Shaping a nanobody against ribosomal protein uS17c

The target is the small ribosomal subunit protein uS17c, or a domain of it: MHTKYTIGKVISNKMHKTITVAVNNKISHSKYKKIITKTNKYYAHDENNECHIGDIVKIQPHRPISKKKRWIFIQKILEK

The starting binder is a nanobody: QVQLQESGGGLVQPGGSLRLSCAASGRSVSDSIVSWFRQAPGKEREFVAVAIFRLGATFYADSVQGRFTVSRDDAKNTVYLQMNSLKPEDTAVYYCAIAPDISGRVEFKYWGQGTQVTVSA

Here is the predicted structure of the unmutated complex.
Amino acid sequence: MHTKYTIGKVISNKMHKTITVAVNNKISHSKYKKIITKTNKYYAHDENNECHIGDIVKIQPHRPISKKKRWIFIQKILEK
Amino acid sequence: QVQLQESGGGLVQPGGSLRLSCAASGRSVSDSIVSWFRQAPGKEREFVAVAIFRLGATFYADSVQGRFTVSRDDAKNTVYLQMNSLKPEDTAVYYCAIAPDISGRVEFKYWGQGTQVTVSA
């Protein structure tokens, strides 16, 4: 089974065992023939509360842990 | 077998610009995670920018956000760091590093030798 990872920047860690991760993607807008950036925000589970705002992290999809928490934290790639 | 060669460093005045190059062999940059780091004398090496080309994602250290931009040239298998509005604080040896894939633990195993950037009046 292939698991889809993504990489993003931690923008909030205020909630217990939960981080908010911003993922920016550049997409081509075919109608206007220009590249735009789309930002998606994901809630991810951080079991050990080890992530800090500004960290670049790898996250993985998970069945819902709560209403909005559908990802888990896997690895810090780069620390702020 | 992966080899990285940085170039494009030099002496520049505050407010100036430089473009650094990281030429890679042995692995395609488009299938890799490529990061730029820098190290000033007497300081620890710090993260500058990272590109995850397969995902179309880039991230920057807060200190360079809005001033530095990462890009690539697939035909030359080369990653660039465009550095604008340079400040004396940007003076450092700049390194590129490559992590081959995101499927396992991400580690930057392959590094270039570095290129010196000096921002001084």

The site lies mostly on beta strands, where the target's hydrophobic Ile7, Ile56, Ile77 and Leu78 sit among polar residues such as Lys9, Asn24, Lys58 and Gln75. The nanobody's CDR2 loop covers the area around Ile7, its CDR3 loop forms backbone hydrogen bonds with Tyr5, Lys58 and Gln75, and its framework reaches Leu78, Lys9 and Lys80. Numbering is sequential along each chain and follows no antibody scheme.

Every structure and every effect on binding described here is computed, not measured. All mutations are in the nanobody, and each mutant is compared with the template, meaning the best design up to that point.

Engineered into the template, the CDR3 mutation S103F is predicted to preserve binding. Ser103 donates or accepts a backbone hydrogen bond with the target's Tyr5, whereas phenylalanine loses that bond and only grazes the target's Lys58. The bond therefore seems dispensable, and the ring finds little to bury itself against. Ties like this are not carried forward.

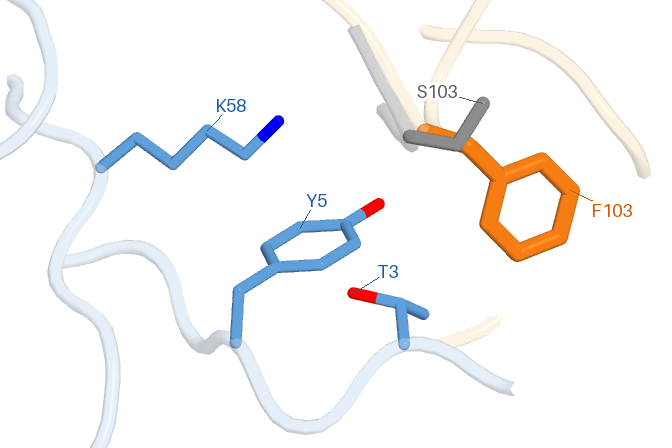
S103F near the target's Thr3, Tyr5 and Lys58, with the old side chain in gray, the new one in orange and target residues in blue. In every panel, a dashed line is a polar contact in that particular model; the discussion ignores those that don't recur across predictions.

V106F, also in CDR3, is binding-neutral in the prediction. Both residues keep a backbone hydrogen bond to the target's Gln75 and rest against Ile77, and the larger ring also reaches Lys58 and the side of Gln75. Meanwhile the binder's Val50 trades the target's Leu78 for Ile77. There is evidently room for a bigger hydrophobic group, but no net reward.

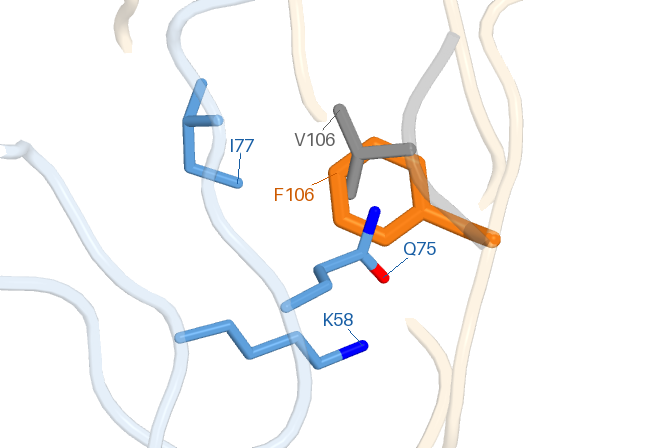
V106F with the target's Lys58, Gln75 and Ile77.

Combining S35D in CDR1 with I102M in CDR3 appears severely detrimental to predicted binding, and the mutant cannot be placed reliably on the target. In the template, Ser35 lies at the edge of the target's Leu78, and the backbone of Ile102 bonds to its Lys58. A charged aspartate beside leucine could be costly, as could a more flexible side chain in the loop, but the pair does not tell us which matters.

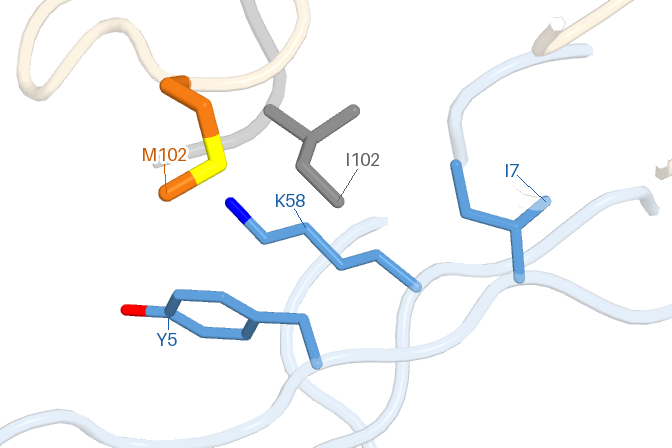
I102M laid onto the template's pose, near the target's Tyr5, Ile7 and Lys58.

S103T against the template is a tie in modelled binding. Threonine gives up the backbone bond to the target's Tyr5 and merely brushes Tyr5 and Lys58. A small polar residue thus fares like the aromatic one, again suggesting that little depends on this bond.

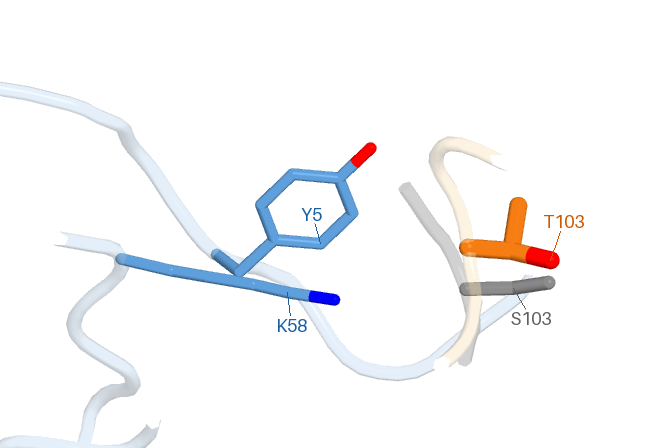
S103T beside the target's Tyr5 and Lys58.

For expected binding, the CDR2 pair G56L and F59L is inconsequential. The binder's Leu56 stays as marginal to the target's Asn24 and Lys26 as glycine is. Leu59 retains phenylalanine's contacts with the target's Ile7, Gly8 and Ile56 but lets go of Lys9, while the binder's Ile102 picks up Thr6 and Lys58. An aliphatic side chain seems able to cover this hydrophobic patch too.

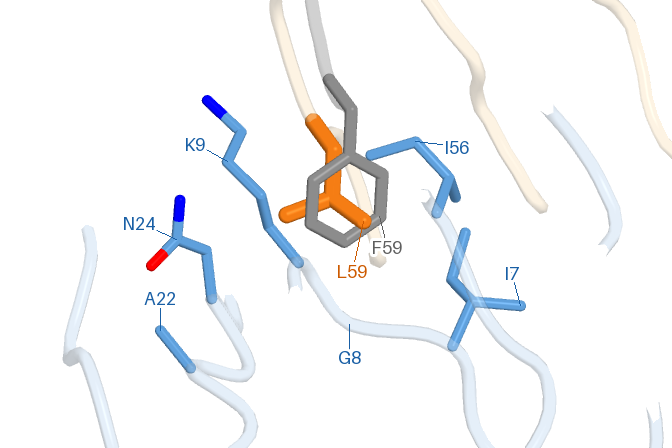
F59L among the target's Ile7, Gly8, Lys9, Asn24 and Ile56.

The G56E mutant brings no predicted gain and no loss. Glutamate could in principle pair with the target's Lys26, but it only skims that residue, much as glycine skims Lys26 and Asn24. An opposite charge nearby does not guarantee a salt bridge, especially at a rim where water competes.

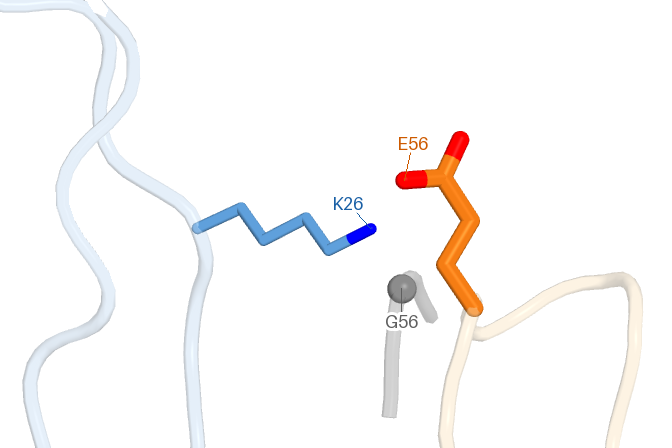
G56E and the target's Lys26.

Introduced together, L55V in CDR2 and V106R in CDR3 are predicted to loosen binding drastically, leaving no trustworthy pose. In the template, Leu55 lies against the target's Thr6 and Ile7, and Val106 against Ile77. Valine shortens the first contact, while arginine brings a positive charge to a hydrophobic spot near the target's Lys58. Either could be responsible.

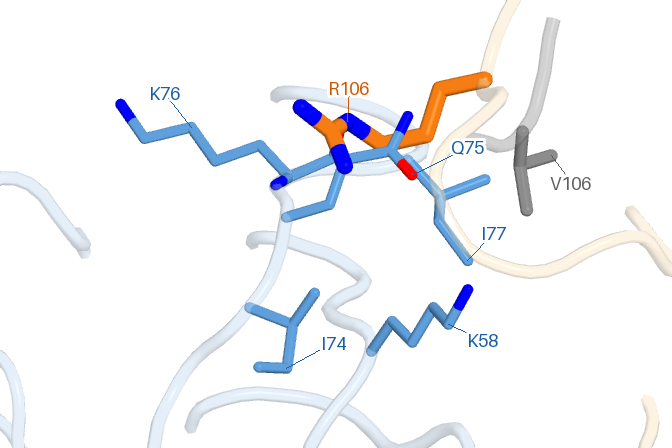
V106R laid onto the template's pose, near the target's Lys58, Gln75 and Ile77.

I102Y with V106Q is a heavy loss for computed binding, and the mutant's position on the target is uncertain. Both original residues tie CDR3 down through their backbones, Ile102 to the target's Lys58 and Val106 to its Gln75. A bulky tyrosine may crowd the loop, or a polar glutamine may suit the target's Ile77 poorly, and the two effects cannot be separated.

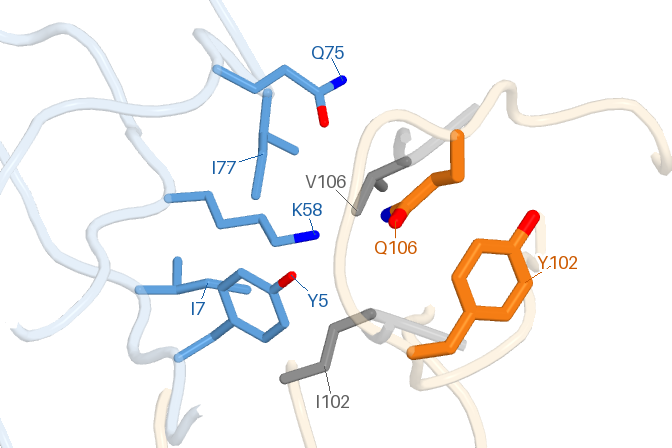
I102Y and V106Q laid onto the template's pose, near the target's Tyr5, Ile7, Lys58, Gln75 and Ile77.

A57Q, in CDR2, appears beneficial to predicted binding. Alanine hardly reaches the target's Asn24, but glutamine hydrogen-bonds to Thr6 and to the backbone of Ile7, and also lies against Ile7. The binder's Leu55 gains contact with the target's Tyr5. Glutamine's length and its amide, both donor and acceptor, probably let it satisfy polar groups on the strand that a methyl cannot. This mutant becomes the template.

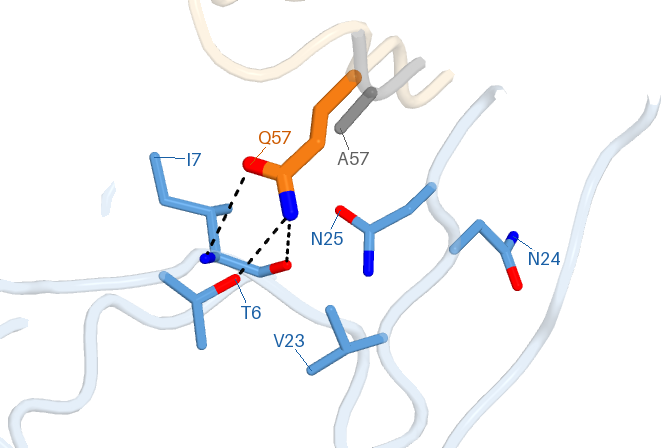
A57Q with the target's Thr6, Ile7 and Asn24.

Set against this new template, F59W is a draw in predicted binding. Phenylalanine here covers the target's Ile7, Gly8 and Ile56, and tryptophan extends the footprint to Lys9, Val23 and Asn24. Touching more of the target does not by itself make a better design.

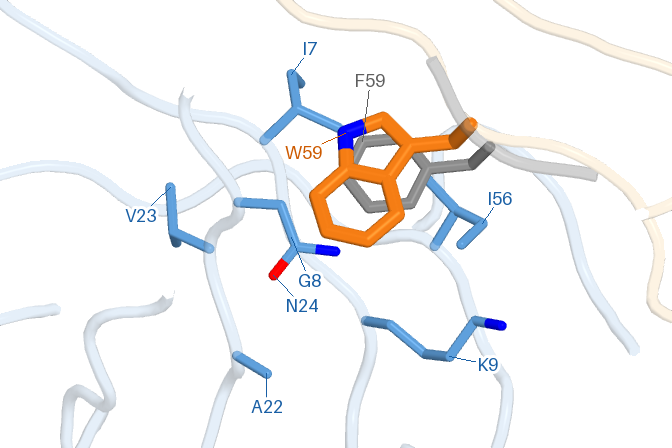
F59W among the target's Ile7, Gly8, Lys9, Val23, Asn24 and Ile56.

For modelled binding, R105Q in CDR3 makes no real difference. Arginine bonds to the backbone of the target's Ile74 and leans on Gln75, while glutamine retains only a faint contact with Gln75. The binder's Val106 gains contact with the target's Ile77, and its Gly104 loses a backbone bond to the target's Gln60. Either these changes cancel or the arginine contributes little.

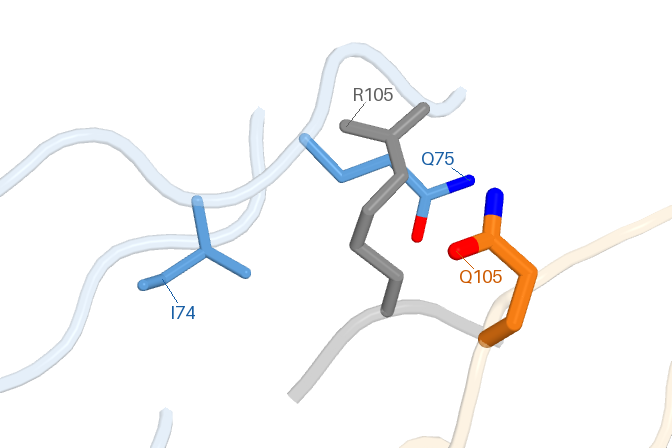
R105Q beside the target's Ile74 and Gln75.

The mutant carrying L55V and G104W is dropped, since it is predicted to bind far worse and has no dependable pose. In the template, Leu55 contacts the target's Tyr5, and the backbone of Gly104 bonds to the target's Lys58 and Gln60. Glycine allows a close approach that tryptophan may obstruct. However, L55V has now appeared in two severe losses and may itself be to blame.

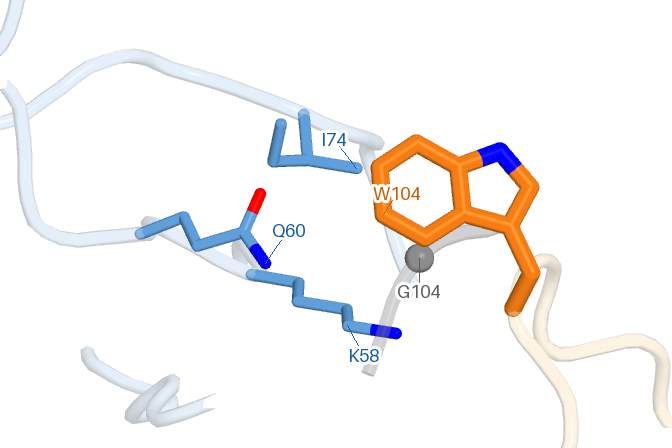
G104W with the target's Lys58, Gln60 and Ile74.

Built into the template, F59I is expected to leave binding as it is. Isoleucine covers the same target residues as phenylalanine, namely Ile7, Gly8 and Ile56. The binder's Phe47 also gains the target's Ile56, and its Ile52 gains Tyr5. Hydrophobic residues of quite different shapes seem interchangeable at position 59.

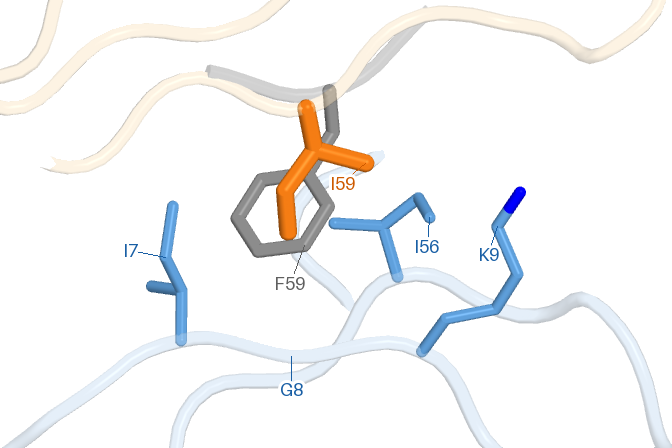
F59I against the target's Ile7, Gly8, Lys9 and Ile56.

The CDR2 pair I52V and R54Q is a gain for predicted binding. Val52 keeps isoleucine's contact with the target's Ile7, and Gln54 makes no lasting contact where arginine grazes Tyr5. The larger changes are elsewhere. The binder's Thr58 and Tyr60 form backbone bonds to the target's Asn24 and Lys9, respectively, and Phe47 meets the target's Ile56. CDR3, meanwhile, loses its bonds to the target's Tyr5, Gln60 and Ile74.

A smaller residue at 52 may let CDR2 settle closer, or removing a positive charge may help against a lysine-rich target. Neither mutation is tested alone, and both pass into the template.

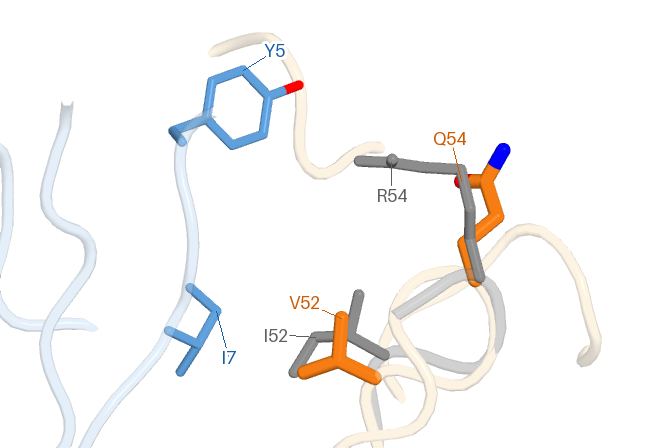
I52V and R54Q near the target's Tyr5 and Ile7.

F108Y, in CDR3, appears detrimental to computed binding. Phe108 now rests on the target's Leu78, and tyrosine contacts both Leu78 and Ile77. Yet the backbone bonds from the binder's Thr58 and Tyr60 disappear, and Val106 replaces Arg105 against the target's Gln75. Accommodating a hydroxyl on this hydrophobic patch may shift the whole binder.

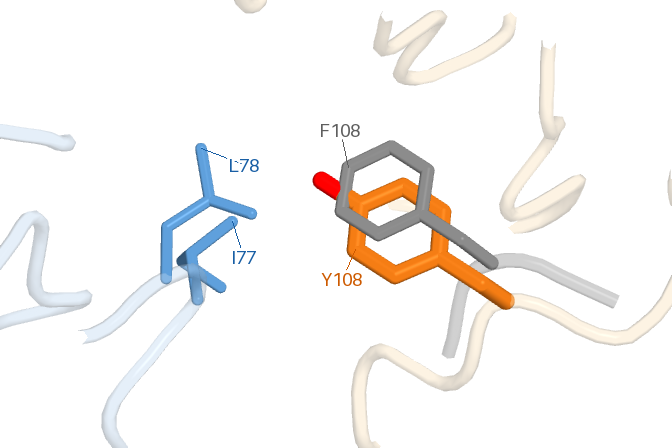
F108Y with the target's Ile77 and Leu78.

Comparing S103L plus V106T with the template, the predicted advantage goes to the template. Leu103 spreads over the target's Thr3, Lys4, Tyr5 and Gln60, where serine has only glancing contacts. Thr106 keeps the backbone bond to the target's Gln75 and adds a hydrogen bond to Lys58, but gives up valine's contact with Ile77.

The binder's Asp101 and Gly104 regain their bonds to the target's Tyr5 and Gln60, while Thr58 and Tyr60 lose theirs and Phe47 leaves the target's Ile56. Extra CDR3 contact seems a poor trade for the hold around CDR2, though we cannot assign the shift to either mutation.

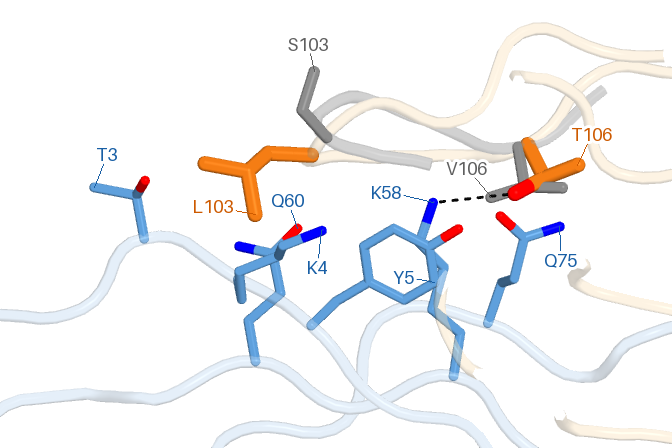
S103L and V106T, with the old binder laid onto the new pose, near the target's Thr3, Lys4, Tyr5, Lys58, Gln60 and Gln75.

For predicted binding, S35T together with F59Y is beneficial. Threonine's extra methyl turns serine's slight contact with the target's Leu78 into proper packing. Tyr59 keeps phenylalanine's hold on the target's Ile7, Gly8 and Ile56, exchanges Lys9 for Asn24, and hydrogen-bonds to the backbone of Ile7 and Asn24. Unlike the hydroxyl at 108, this one finds partners, which may be why it suits the site. The credit cannot be divided, and both mutations join the template.

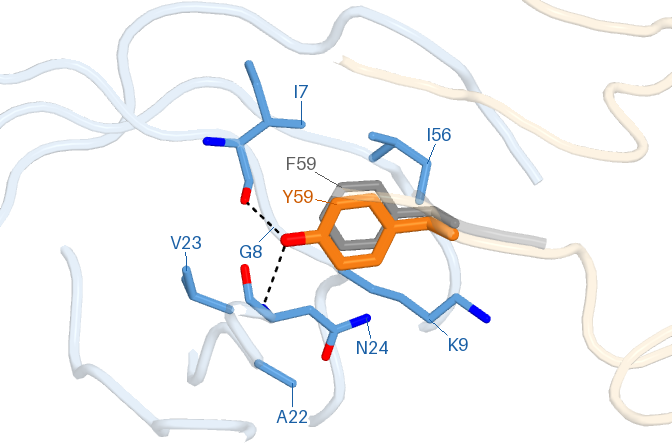
F59Y among the target's Ile7, Gly8, Lys9, Asn24 and Ile56.

The F108Y mutant of this template is discarded, as it is predicted to bind worse. Tyrosine still meets the target's Leu78, as phenylalanine does, but the binder's Thr35 and Phe37 lose that leucine and Phe47 loses the target's Glu79. The same result in two backgrounds supports the inference that an unpaired hydroxyl here disturbs packing elsewhere.

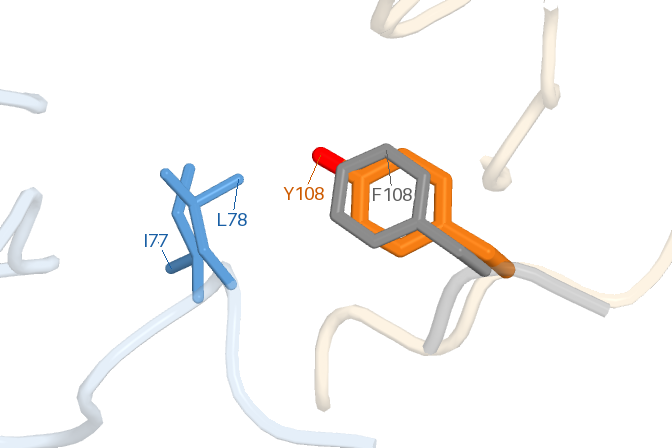
F108Y beside the target's Ile77 and Leu78.

Placed in the current template, R105Q is predicted to preserve binding. Arginine and glutamine both lie against the target's Gln75, so the positive charge again seems unnecessary. The template keeps its arginine.

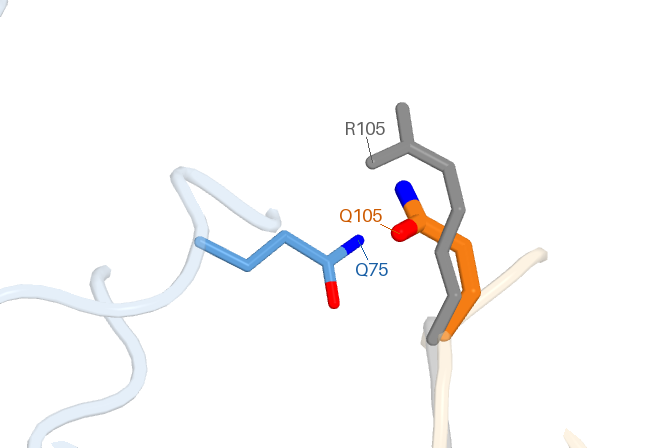
R105Q with the target's Gln75.

The best design overall carries S35T, I52V, R54Q, A57Q and F59Y. It is predicted to bind far better than the starting nanobody, and its interface is modelled with confidence.

Its sequence is: QVQLQESGGGLVQPGGSLRLSCAASGRSVSDSIVTWFRQAPGKEREFVAVAVFQLGQTYYADSVQGRFTVSRDDAKNTVYLQMNSLKPEDTAVYYCAIAPDISGRVEFKYWGQGTQVTVSA

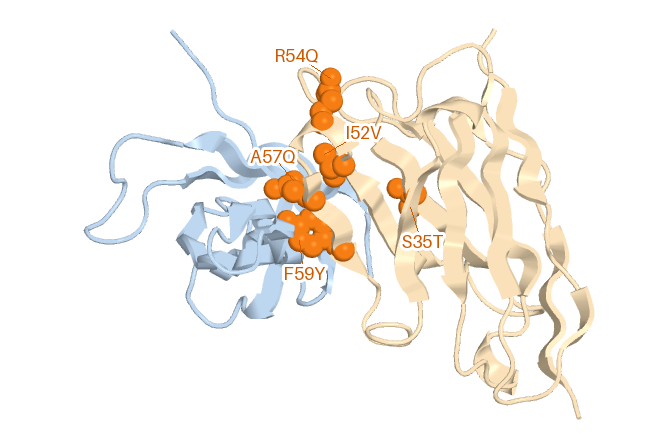
The final complex, with the target in pale blue, the binder in pale orange and the side chains that differ from the start as orange spheres.

The predictions favor a binder that combines hydrophobic cover with hydrogen bonds to the target's backbone. Around the target's Ile7 and Asn24, they favor glutamine at binder position 57, the one gain isolated by a single mutation, and tyrosine at 59, although purely hydrophobic residues are tolerated there. Val52 covers Ile7, and an uncharged Gln54 accompanies it. The backbones of Thr58 and Tyr60 hold the target's Asn24 and Lys9, and Asp62 forms a salt bridge with that lysine.

Around the target's Leu78, the favored design places largely nonpolar surfaces from Thr35, Phe37, Phe47, Val50 and Phe108, with Phe47 and Val50 also covering the target's Ile56. In CDR3, it keeps Ile102 and Gly104, whose backbones bond to the target's Lys58, and a hydrophobic residue at 106, bonded to Gln75 and resting on Ile77. Binder positions 56, 103 and 105 look permissive, with little to gain from the substitutions tried.

The clearest thing to avoid is tyrosine at 108. The predictions also argue, though only through paired mutations, against aspartate at 35, valine at 55, methionine or tyrosine at 102, tryptophan at 104, and polar or charged residues at 106. Above all, they favor new contacts that leave the hold on the target's Ile7, Asn24 and Leu78 intact.